Tuning an antibody against PurS

The starting design is an antibody Fv that straddles a helix and the neighbouring strands of PurS, a subunit of phosphoribosylformylglycinamidine synthase from Actinomycetota. All structures and binding effects here are computed, not measured, and may be mistaken.

Target: MKATIYITRRPDIADPQGAAVLRGVHDLGFAQVDSIRIDKVITIELGATDLDGARADVEAMCEKLLANPVMEDYRIVLHEDDGDA

Starting design: VH: EVQLLESGGGVVQPGGSLRLSCAASGFTLRDHTMNWVRQAPGRGLEWVSAIRPISGRTYYADSVKGRFTISRDNSKNTLYLQMNSLRAEDTAVYYCAKESVLEVPSDYYAAIGYWGQGTLVTVSS VL: DIVMTQSPLSLPVTPGEPASISCRSSQSDPFPGLPDQLDWYLQKPGQSPQLLIYLVSNRASGVPDRFSGSGSGTDFTLKISRVEAEDVGVYYCMQLSSSRYTFGQGTRLEIK

Folding the sequences together gives this model.
Amino acid sequence: MKATIYITRRPDIADPQGAAVLRGVHDLGFAQVDSIRIDKVITIELGATDLDGARADVEAMCEKLLANPVMEDYRIVLHEDDGDA
Amino acid sequence: EVQLLESGGGVVQPGGSLRLSCAASGFTLRDHTMNWVRQAPGRGLEWVSAIRPISGRTYYADSVKGRFTISRDNSKNTLYLQMNSLRAEDTAVYYCAKESVLEVPSDYYAAIGYWGQGTLVTVSS
Amino acid sequence: DIVMTQSPLSLPVTPGEPASISCRSSQSDPFPGLPDQLDWYLQKPGQSPQLLIYLVSNRASGVPDRFSGSGSGTDFTLKISRVEAEDVGVYYCMQLSSSRYTFGQGTRLEIK
């Protein structure tokens, strides 16, 4: 089973990294770029067999470690193995 | 076989307190996001609070923040909502709601899938 | 602050006719490339709400195929191809963002 975790800053939280990259992109001559956002994607491989348990465990990892609970939102996508190996 | 049964509703004076309970069966409460949602008489649904599985991190609507506390007792498989400093606008049916893991082709996401029957809270002089 | 706006708020329909309910969000889902977290609930008279459609277009278990959802960004639509008497109730859209749920005002569907 795989879990993919998408992590983004909350809309009301400043993104200094995105702002710095945007300035750099403008300095390179790409003046038409209106905004840049830097997000994270984390992929987890786990041996879990129960969807509810796997979801709960991944969510706990996000709440405790993988995402900053003050500054970030996250979204968990679970993928079952097809068995075509 | 998922069942959610709210209790503890009643009539209370403004400024009073009340604790709602939601007895859960057919699943382990600790492993799912649980929510309280309310509906004032003749009005629409309003989300009140959530508690995350395992970590127990809590979230509140601005209208209740600082006055309401969501909690759970995993040994009793029961969700709670402690309501303090009650106001007339808190008058509503309060629903306990369970998040479910739901299939989208090749993937799984979460949404509220199960609701209790609701318990009426009336705040009046 | 997310505001969810439904229209119409009252929807009288002749049995067998189609119905359409609009939901508009003040804010787009922040995860481009993922399904929008936009769900639809039905509350039949005297009952608790029940999940009808999740993630814009996916029917919950037991929901007839005459129900369909569509939309993206900030504009979403629930359609009933042929309204039946059992479809009476209040329909709510809901968006999850920043660990908060926000419901629309509800659309009351009634049989003429």
């Amino acid at each position: 089973m795989k879990a993919t975790i998408y992590i983004t800053r909350r809309p009301d939280i400043a993104d200094p990294q995105g702002a710095a990259v945007l300035r750099g992109v403008h300095d390179l001559g790409f003046a038409q770029v209106d905004s840049i956002r830097i997000d994270k994607v984390i992929t987890i491989e786990l041996g879990a067999t129960d969807l509810d348990g796997a979801r709960a465990d991944v969510e706990a990892m996000c709440e405790k470690l993988l995402a900053n609970p003050v500054m970030e939102d996250y979204r968990i996508v679970l993928h079952e193995d097809d068995g075509d190996a | 076989e998922v069942q959610l049964l709210e209790s503890g509703g009643g009539v209370v004076q403004p400024g009073g307190s009340l604790r709602l309970s939601c007895a859960a069966s057919g699943f382990t409460l600790r492993d799912h996001t649980m929510n309280w949602v309310r509906q004032a008489p003749g009005r629409g649904l309003e989300w009140v609070s959530a508690i995350r599985p395992i970590s127990g991190r809590t979230y509140y609507a601005d209208s209740v923040k600082g006055r309401f506390t969501i909690s759970r007792d995993n040994s009793k498989n029961t969700l709670y909502l402690q309501m303090n400093s009650l106001r007339a606008e808190d008058t509503a049916v309060y629903y306990c709601a369970k998040e479910s893991v739901l299939e989208v082709p090749s993937d799984y996401y979460a949404a509220i899938g199960y609701w209790g029957q609701g318990t009426l809270v009336t705040v009046s002089s | 602050d997310i505001v969810m706006t439904q229209s119409p708020l009252s929807l009288p329909v002749t049995p067998g006719e189609p119905a359409s309910i609009s939901c508009r969000s003040s804010q787009s889902d922040p995860f481009p490339g993922l399904p929008d977290q936009l769900d639809w609930y039905l509350q039949k008279p005297g009952q608790s709400p029940q999940l009808l459609i999740y993630l814009v277009s996916n029917r919950a278990s037991g929901v007839p195929d005459r129900f369909s959802g569509s939309g993206s960004g900030t504009d979403f639509t629930l359609k009933i191809s042929r309204v039946e008497a059992e479809d009476v109730g209040v329909y709510y859209c809901m968006q999850l963002s920043s660990s908060r749920y926000t419901f629309g005002q509800g659309t009351r569907l009634e049989i003429k």

Numbering runs sequentially along each chain. Antibody residues are labelled heavy-chain or light-chain, and unlabelled residues are the target's. Heavy-chain CDR-H2 lies against the helix bearing E59 and E63, CDR-H3 reaches the strand around L78, and light-chain CDR-L1 covers the strands around Y6 and R75. Each variant is compared with the parent sequence, the best design so far.

We begin with two light-chain mutations: L to Q at position 34, where leucine rests on Y6 and R75, and S to L at position 98, where serine hydrogen-bonds to D73. Affinity probably stays level with the parent sequence, which is kept. The glutamine hydrogen-bonds to Y6 but leaves R75, while the new leucine touches R10 and bonds to D73 through its backbone. Gains and losses may cancel.

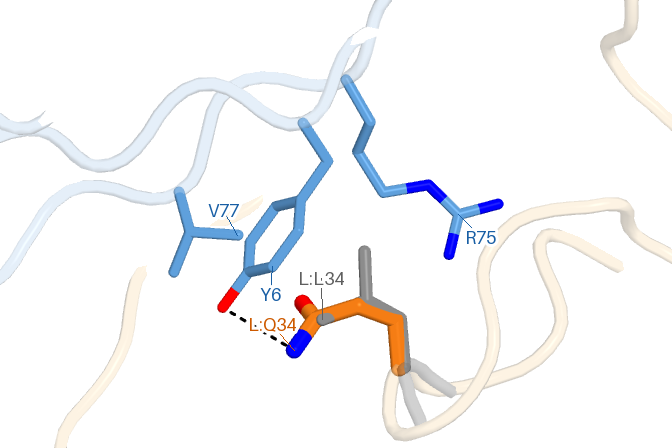
Light-chain L to Q at position 34 near Y6, R75 and V77, with the old side chain gray, the new one orange and target residues blue. The close-ups each come from a single predicted structure, whose polar contacts are dashed; the text counts only contacts that most of the models share.

Next come heavy-chain Y to F at position 59 and light-chain F to M at position 31. The tyrosine hydrogen-bonds to E63, and the phenylalanine spreads across Y6 to T8 and D73 to R75. In silico, affinity declines relative to the parent sequence. No reliable pose emerges, but losing either the bonding hydroxyl or the broad, flat ring could be costly.

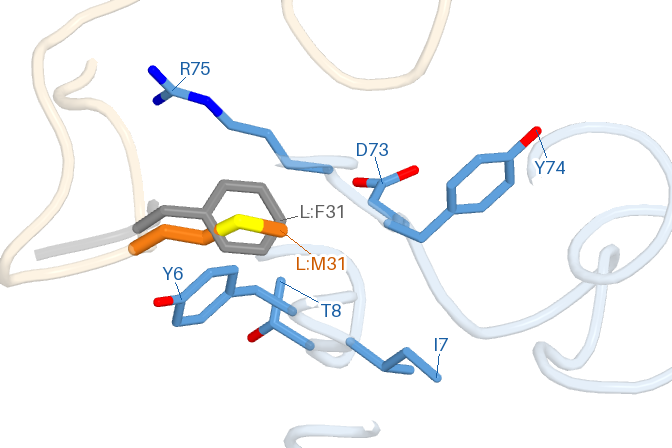
Light-chain F to M at position 31, with Y6 to T8 and D73 to R75.

Another variant combines light-chain F to Y at position 31, on that same strand patch, with heavy-chain I to F at position 54, where isoleucine leans on A56 and A60. The complex is likely looser than with the parent sequence. Its geometry is uncertain, though both mutations add bulk where the fit may already be snug.

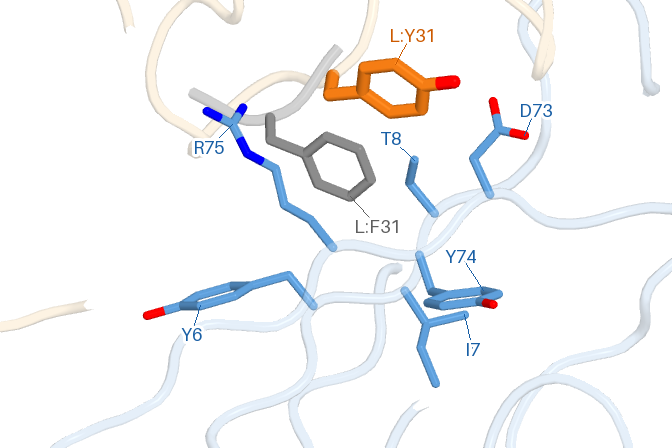
Light-chain F to Y at position 31, overlaid on the earlier pose, with Y6 to T8 and D73 to R75.

Heavy-chain R to N at position 57 is paired with light-chain P to Y at position 30. The arginine salt-bridges E63 and touches P69, while the proline sits on T8, its backbone bonded to R37. The pair is likely a setback. The new contacts are unclear, but asparagine lacks arginine's charge and reach, and removing proline may loosen CDR-L1.

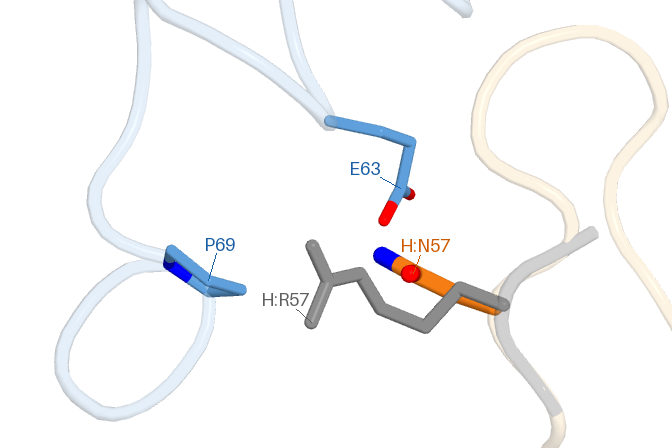
Heavy-chain R to N at position 57, overlaid on the earlier pose, with E63 and P69.

Heavy-chain I to M at position 54, over the helix alanines, comes with light-chain Q to W at position 37, where glutamine hydrogen-bonds to R75. Against the parent sequence, this variant is predicted to lose on affinity. It has no dependable pose. Tryptophan lacks the amide oxygen that can accept a bond from arginine, and methionine may fit the alanines less neatly.

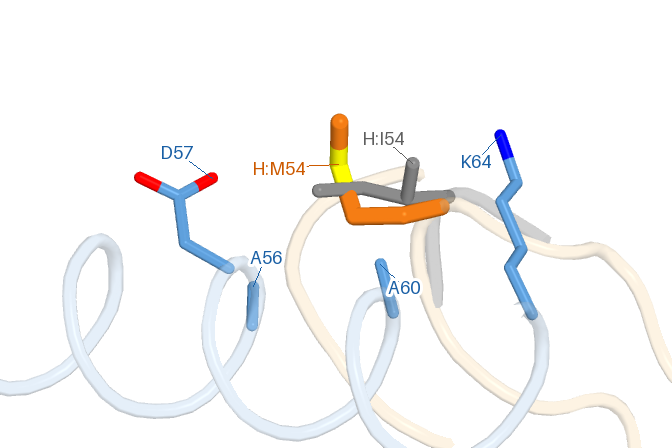
Heavy-chain I to M at position 54, overlaid on the earlier pose, with A56, D57, A60 and K64.

Light-chain F to Y at position 31 returns, now with light-chain L to D at position 34. Both original residues lie against Y6 and R75. Affinity probably sinks below that of the parent sequence. The structure is unsettled, but making this nonpolar pair more polar may cost more than any attraction to R75 repays.

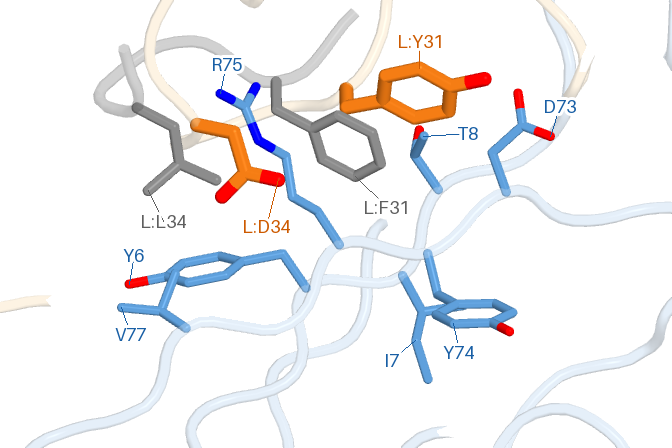
Light-chain F to Y at position 31 and L to D at position 34, overlaid on the earlier pose, with target residues including Y6 and R75.

On the heavy chain, H to S at position 32 replaces a histidine touching D52, and R to D at position 52 replaces an arginine bridging E59 and E63. Computed affinity falls relative to the parent sequence. No pose can be trusted, though an aspartate facing these glutamates would plausibly be repelled.

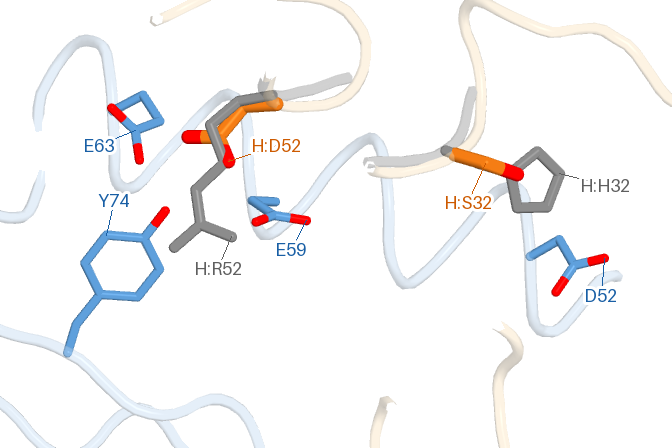
Heavy-chain R to D at position 52 and H to S at position 32, overlaid on the earlier pose, with D52, E59, E63 and Y74.

Light-chain L to M at position 34 and S to R at position 98 revisit the leucine on Y6 and R75 and the serine bonded to D73. This complex is likely weaker than the parent's. Arginine might seem suited to D73, but R10 is also nearby, and without a credible pose the cause stays open.

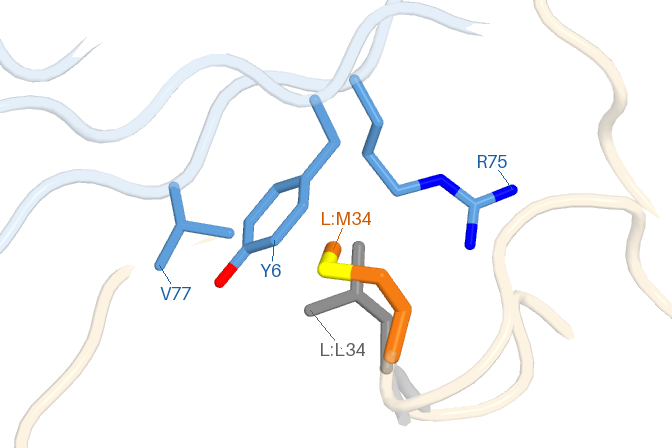
Light-chain L to M at position 34, with Y6, R75 and V77.

Heavy-chain R to K at position 52 alters the bridge to E59 and E63, alongside light-chain P to D at position 32, where proline only grazes R37. This is likely an improvement, and it becomes the parent sequence. Lysine touches both glutamates but bridges only E59, the aspartate still just brushes R37, and light-chain Q37 loses its bond to R75. These contacts don't explain the gain, although both new charges complement their surroundings.

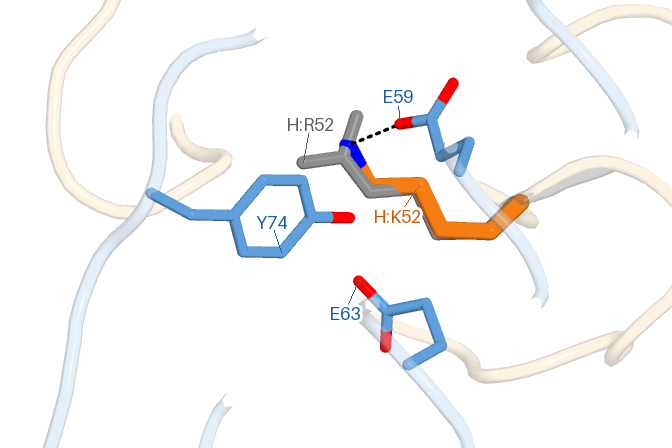
Heavy-chain R to K at position 52, with E59, E63 and Y74.

Heavy-chain D to R at position 31 changes an aspartate that skims D52 and A56, while light-chain D to P at position 32 restores the proline near R37. The variant is predicted to tie with the parent sequence, which stays. Arginine forms a salt bridge with D50, a benefit perhaps offset by giving up the negative charge near R37.

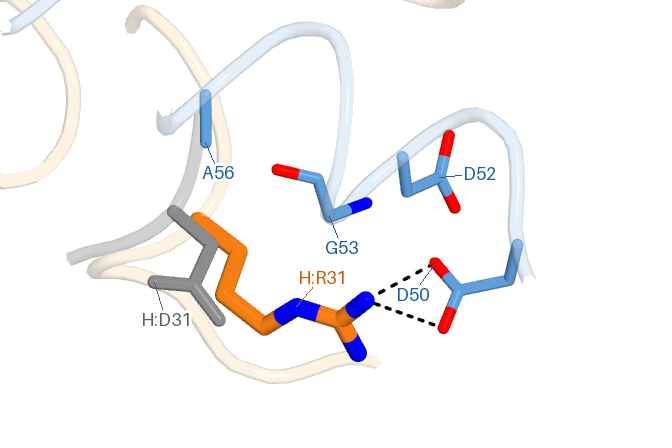
Heavy-chain D to R at position 31, with D50, D52, G53 and A56.

Heavy-chain Y to R at position 108 accompanies light-chain L to Y at position 34, the leucine on Y6 and R75. The original tyrosine nestles against L51, L78 and E80 and bonds backbone to backbone with L78. Affinity probably drops far below that of the parent sequence. No convincing pose results. Arginine may be a poor substitute for a ring among leucines, and the new tyrosine may crowd the strands.

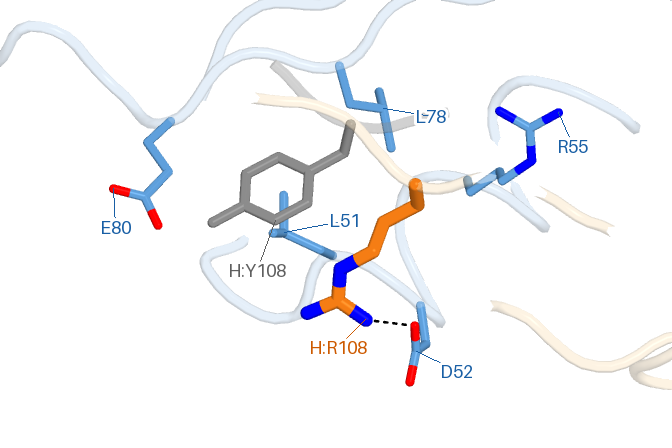
Heavy-chain Y to R at position 108, with L51, D52, R55, L78 and E80.

Next are heavy-chain D to S at position 107, where aspartate touches V77 and hydrogen-bonds to H79, and light-chain S to R at position 97, which has no lasting target contact. In silico, affinity improves over the parent sequence, and both mutations carry forward. Neither new residue engages much, but heavy-chain Y109 now meets R75 and light-chain Q37 regains its bond there. The benefit may be indirect, or reflect added positive charge against an acidic target.

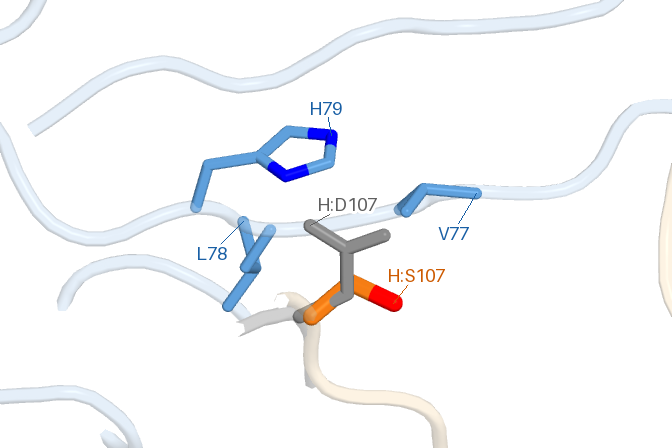
Heavy-chain D to S at position 107, with V77, L78 and H79.

Heavy-chain T to I at position 33 and K to N at position 52 change a threonine that grazes E59 and the lysine that salt-bridges it. The complex is likely much looser than with the parent sequence. The pose is uncertain, but as with the earlier aspartate, losing the positive charge at heavy-chain position 52 is a plausible cause.

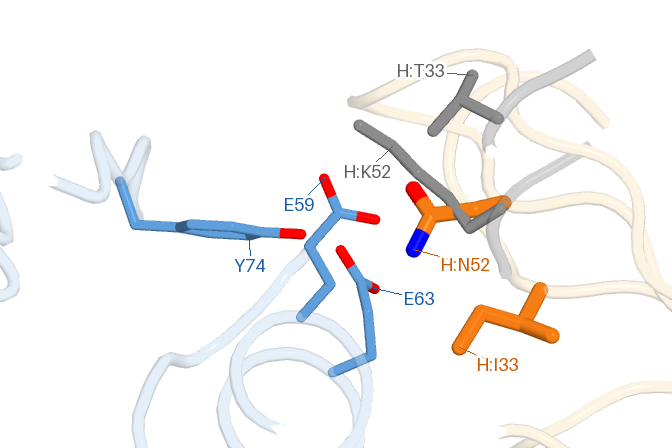
Heavy-chain K to N at position 52 and T to I at position 33, with E59, E63 and Y74.

Heavy-chain S to M at position 55, beside K64, is tried with light-chain P to V at position 35, whose backbone bonds to R75. This is likely a large setback. Methionine still touches K64, and valine keeps the backbone bond while adding contact with Y6, R75 and V77. However, light-chain D32 loses a salt bridge it has in the parent sequence with R37, light-chain L34 leaves R75, and light-chain Q37 loses its bond. The proline may have been holding CDR-L1 in shape.

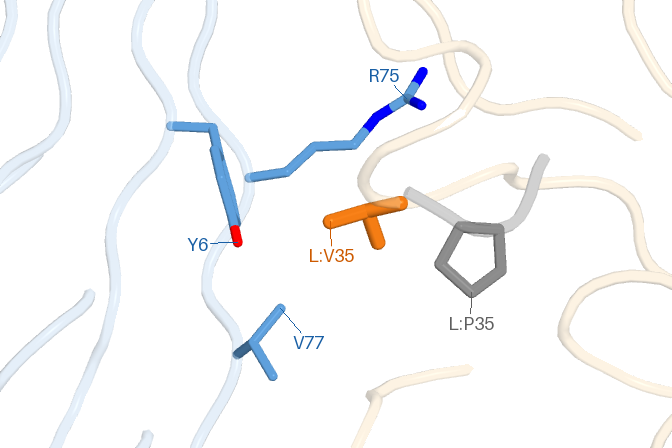
Light-chain P to V at position 35, with Y6, R75 and V77.

Light-chain P to W at position 35 replaces that same proline, together with heavy-chain S to V at position 107, where serine lightly touches V77 to H79. Against the parent sequence, the variant is expected to lose heavily on affinity. It cannot be placed reliably, but the result again fits a structural role for the proline.

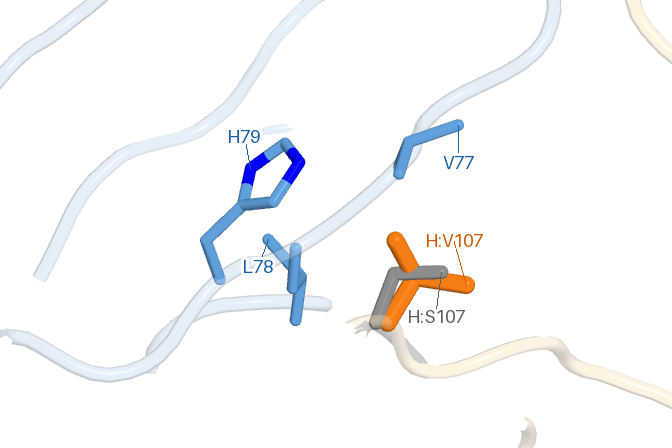
Heavy-chain S to V at position 107, with V77, L78 and H79.

Heavy-chain D to R at position 31, near D52 and A56, now joins heavy-chain E to R at position 103, where glutamate has no stable contact. Affinity probably rises above that of the parent sequence, and both mutations are kept. Heavy-chain R31 bridges D50, heavy-chain R103 brushes E80, and heavy-chain S106 gains a backbone bond with E80, though some packing on R55 and R75 goes. Reversing both charges plausibly suits these acidic loops.

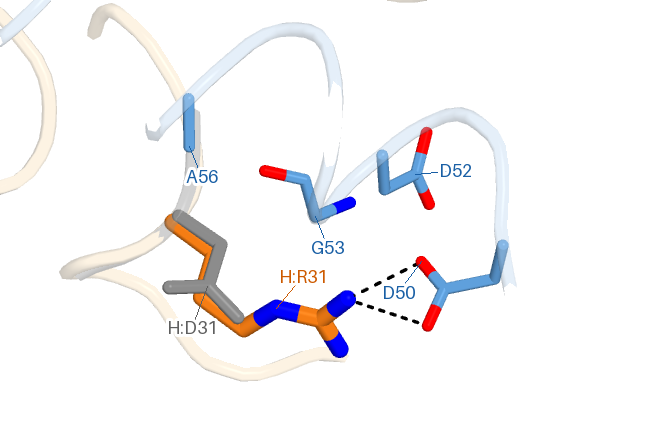
Heavy-chain D to R at position 31, with D50, D52, G53 and A56.

That variant is the best overall, predicted to bind far better than the start, with a moderately confident interface. It carries heavy-chain R31, K52, R103 and S107 and light-chain D32 and R97.

Final design: VH: EVQLLESGGGVVQPGGSLRLSCAASGFTLRRHTMNWVRQAPGRGLEWVSAIKPISGRTYYADSVKGRFTISRDNSKNTLYLQMNSLRAEDTAVYYCAKESVLRVPSSYYAAIGYWGQGTLVTVSS VL: DIVMTQSPLSLPVTPGEPASISCRSSQSDPFDGLPDQLDWYLQKPGQSPQLLIYLVSNRASGVPDRFSGSGSGTDFTLKISRVEAEDVGVYYCMQLRSSRYTFGQGTRLEIK

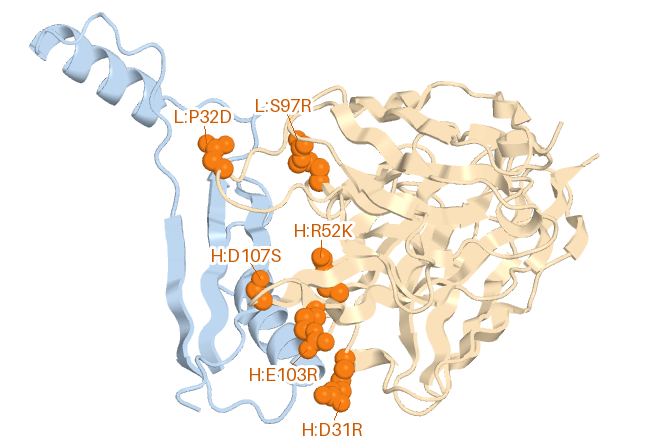
The final complex, with the target pale blue, the binder pale orange and side chains that differ from the start as orange spheres.

Because the mutations came in pairs, lessons about single positions remain inferences. The predictions favor positive side chains at heavy-chain positions 31, 52, 57 and 103, facing D50, E59, E63 and E80, and negative ones at light-chain positions 29 and 32, facing R75 and R37. They favor keeping aromatic rings at heavy-chain Y108 and light-chain F31, compact nonpolar packing at heavy-chain I54, and hydrogen bonds from heavy-chain Y59 and light-chain Q37. They argue against removing positive charge beside the helix, adding bulk over the strands, or replacing light-chain P30 and P35, which may shape CDR-L1.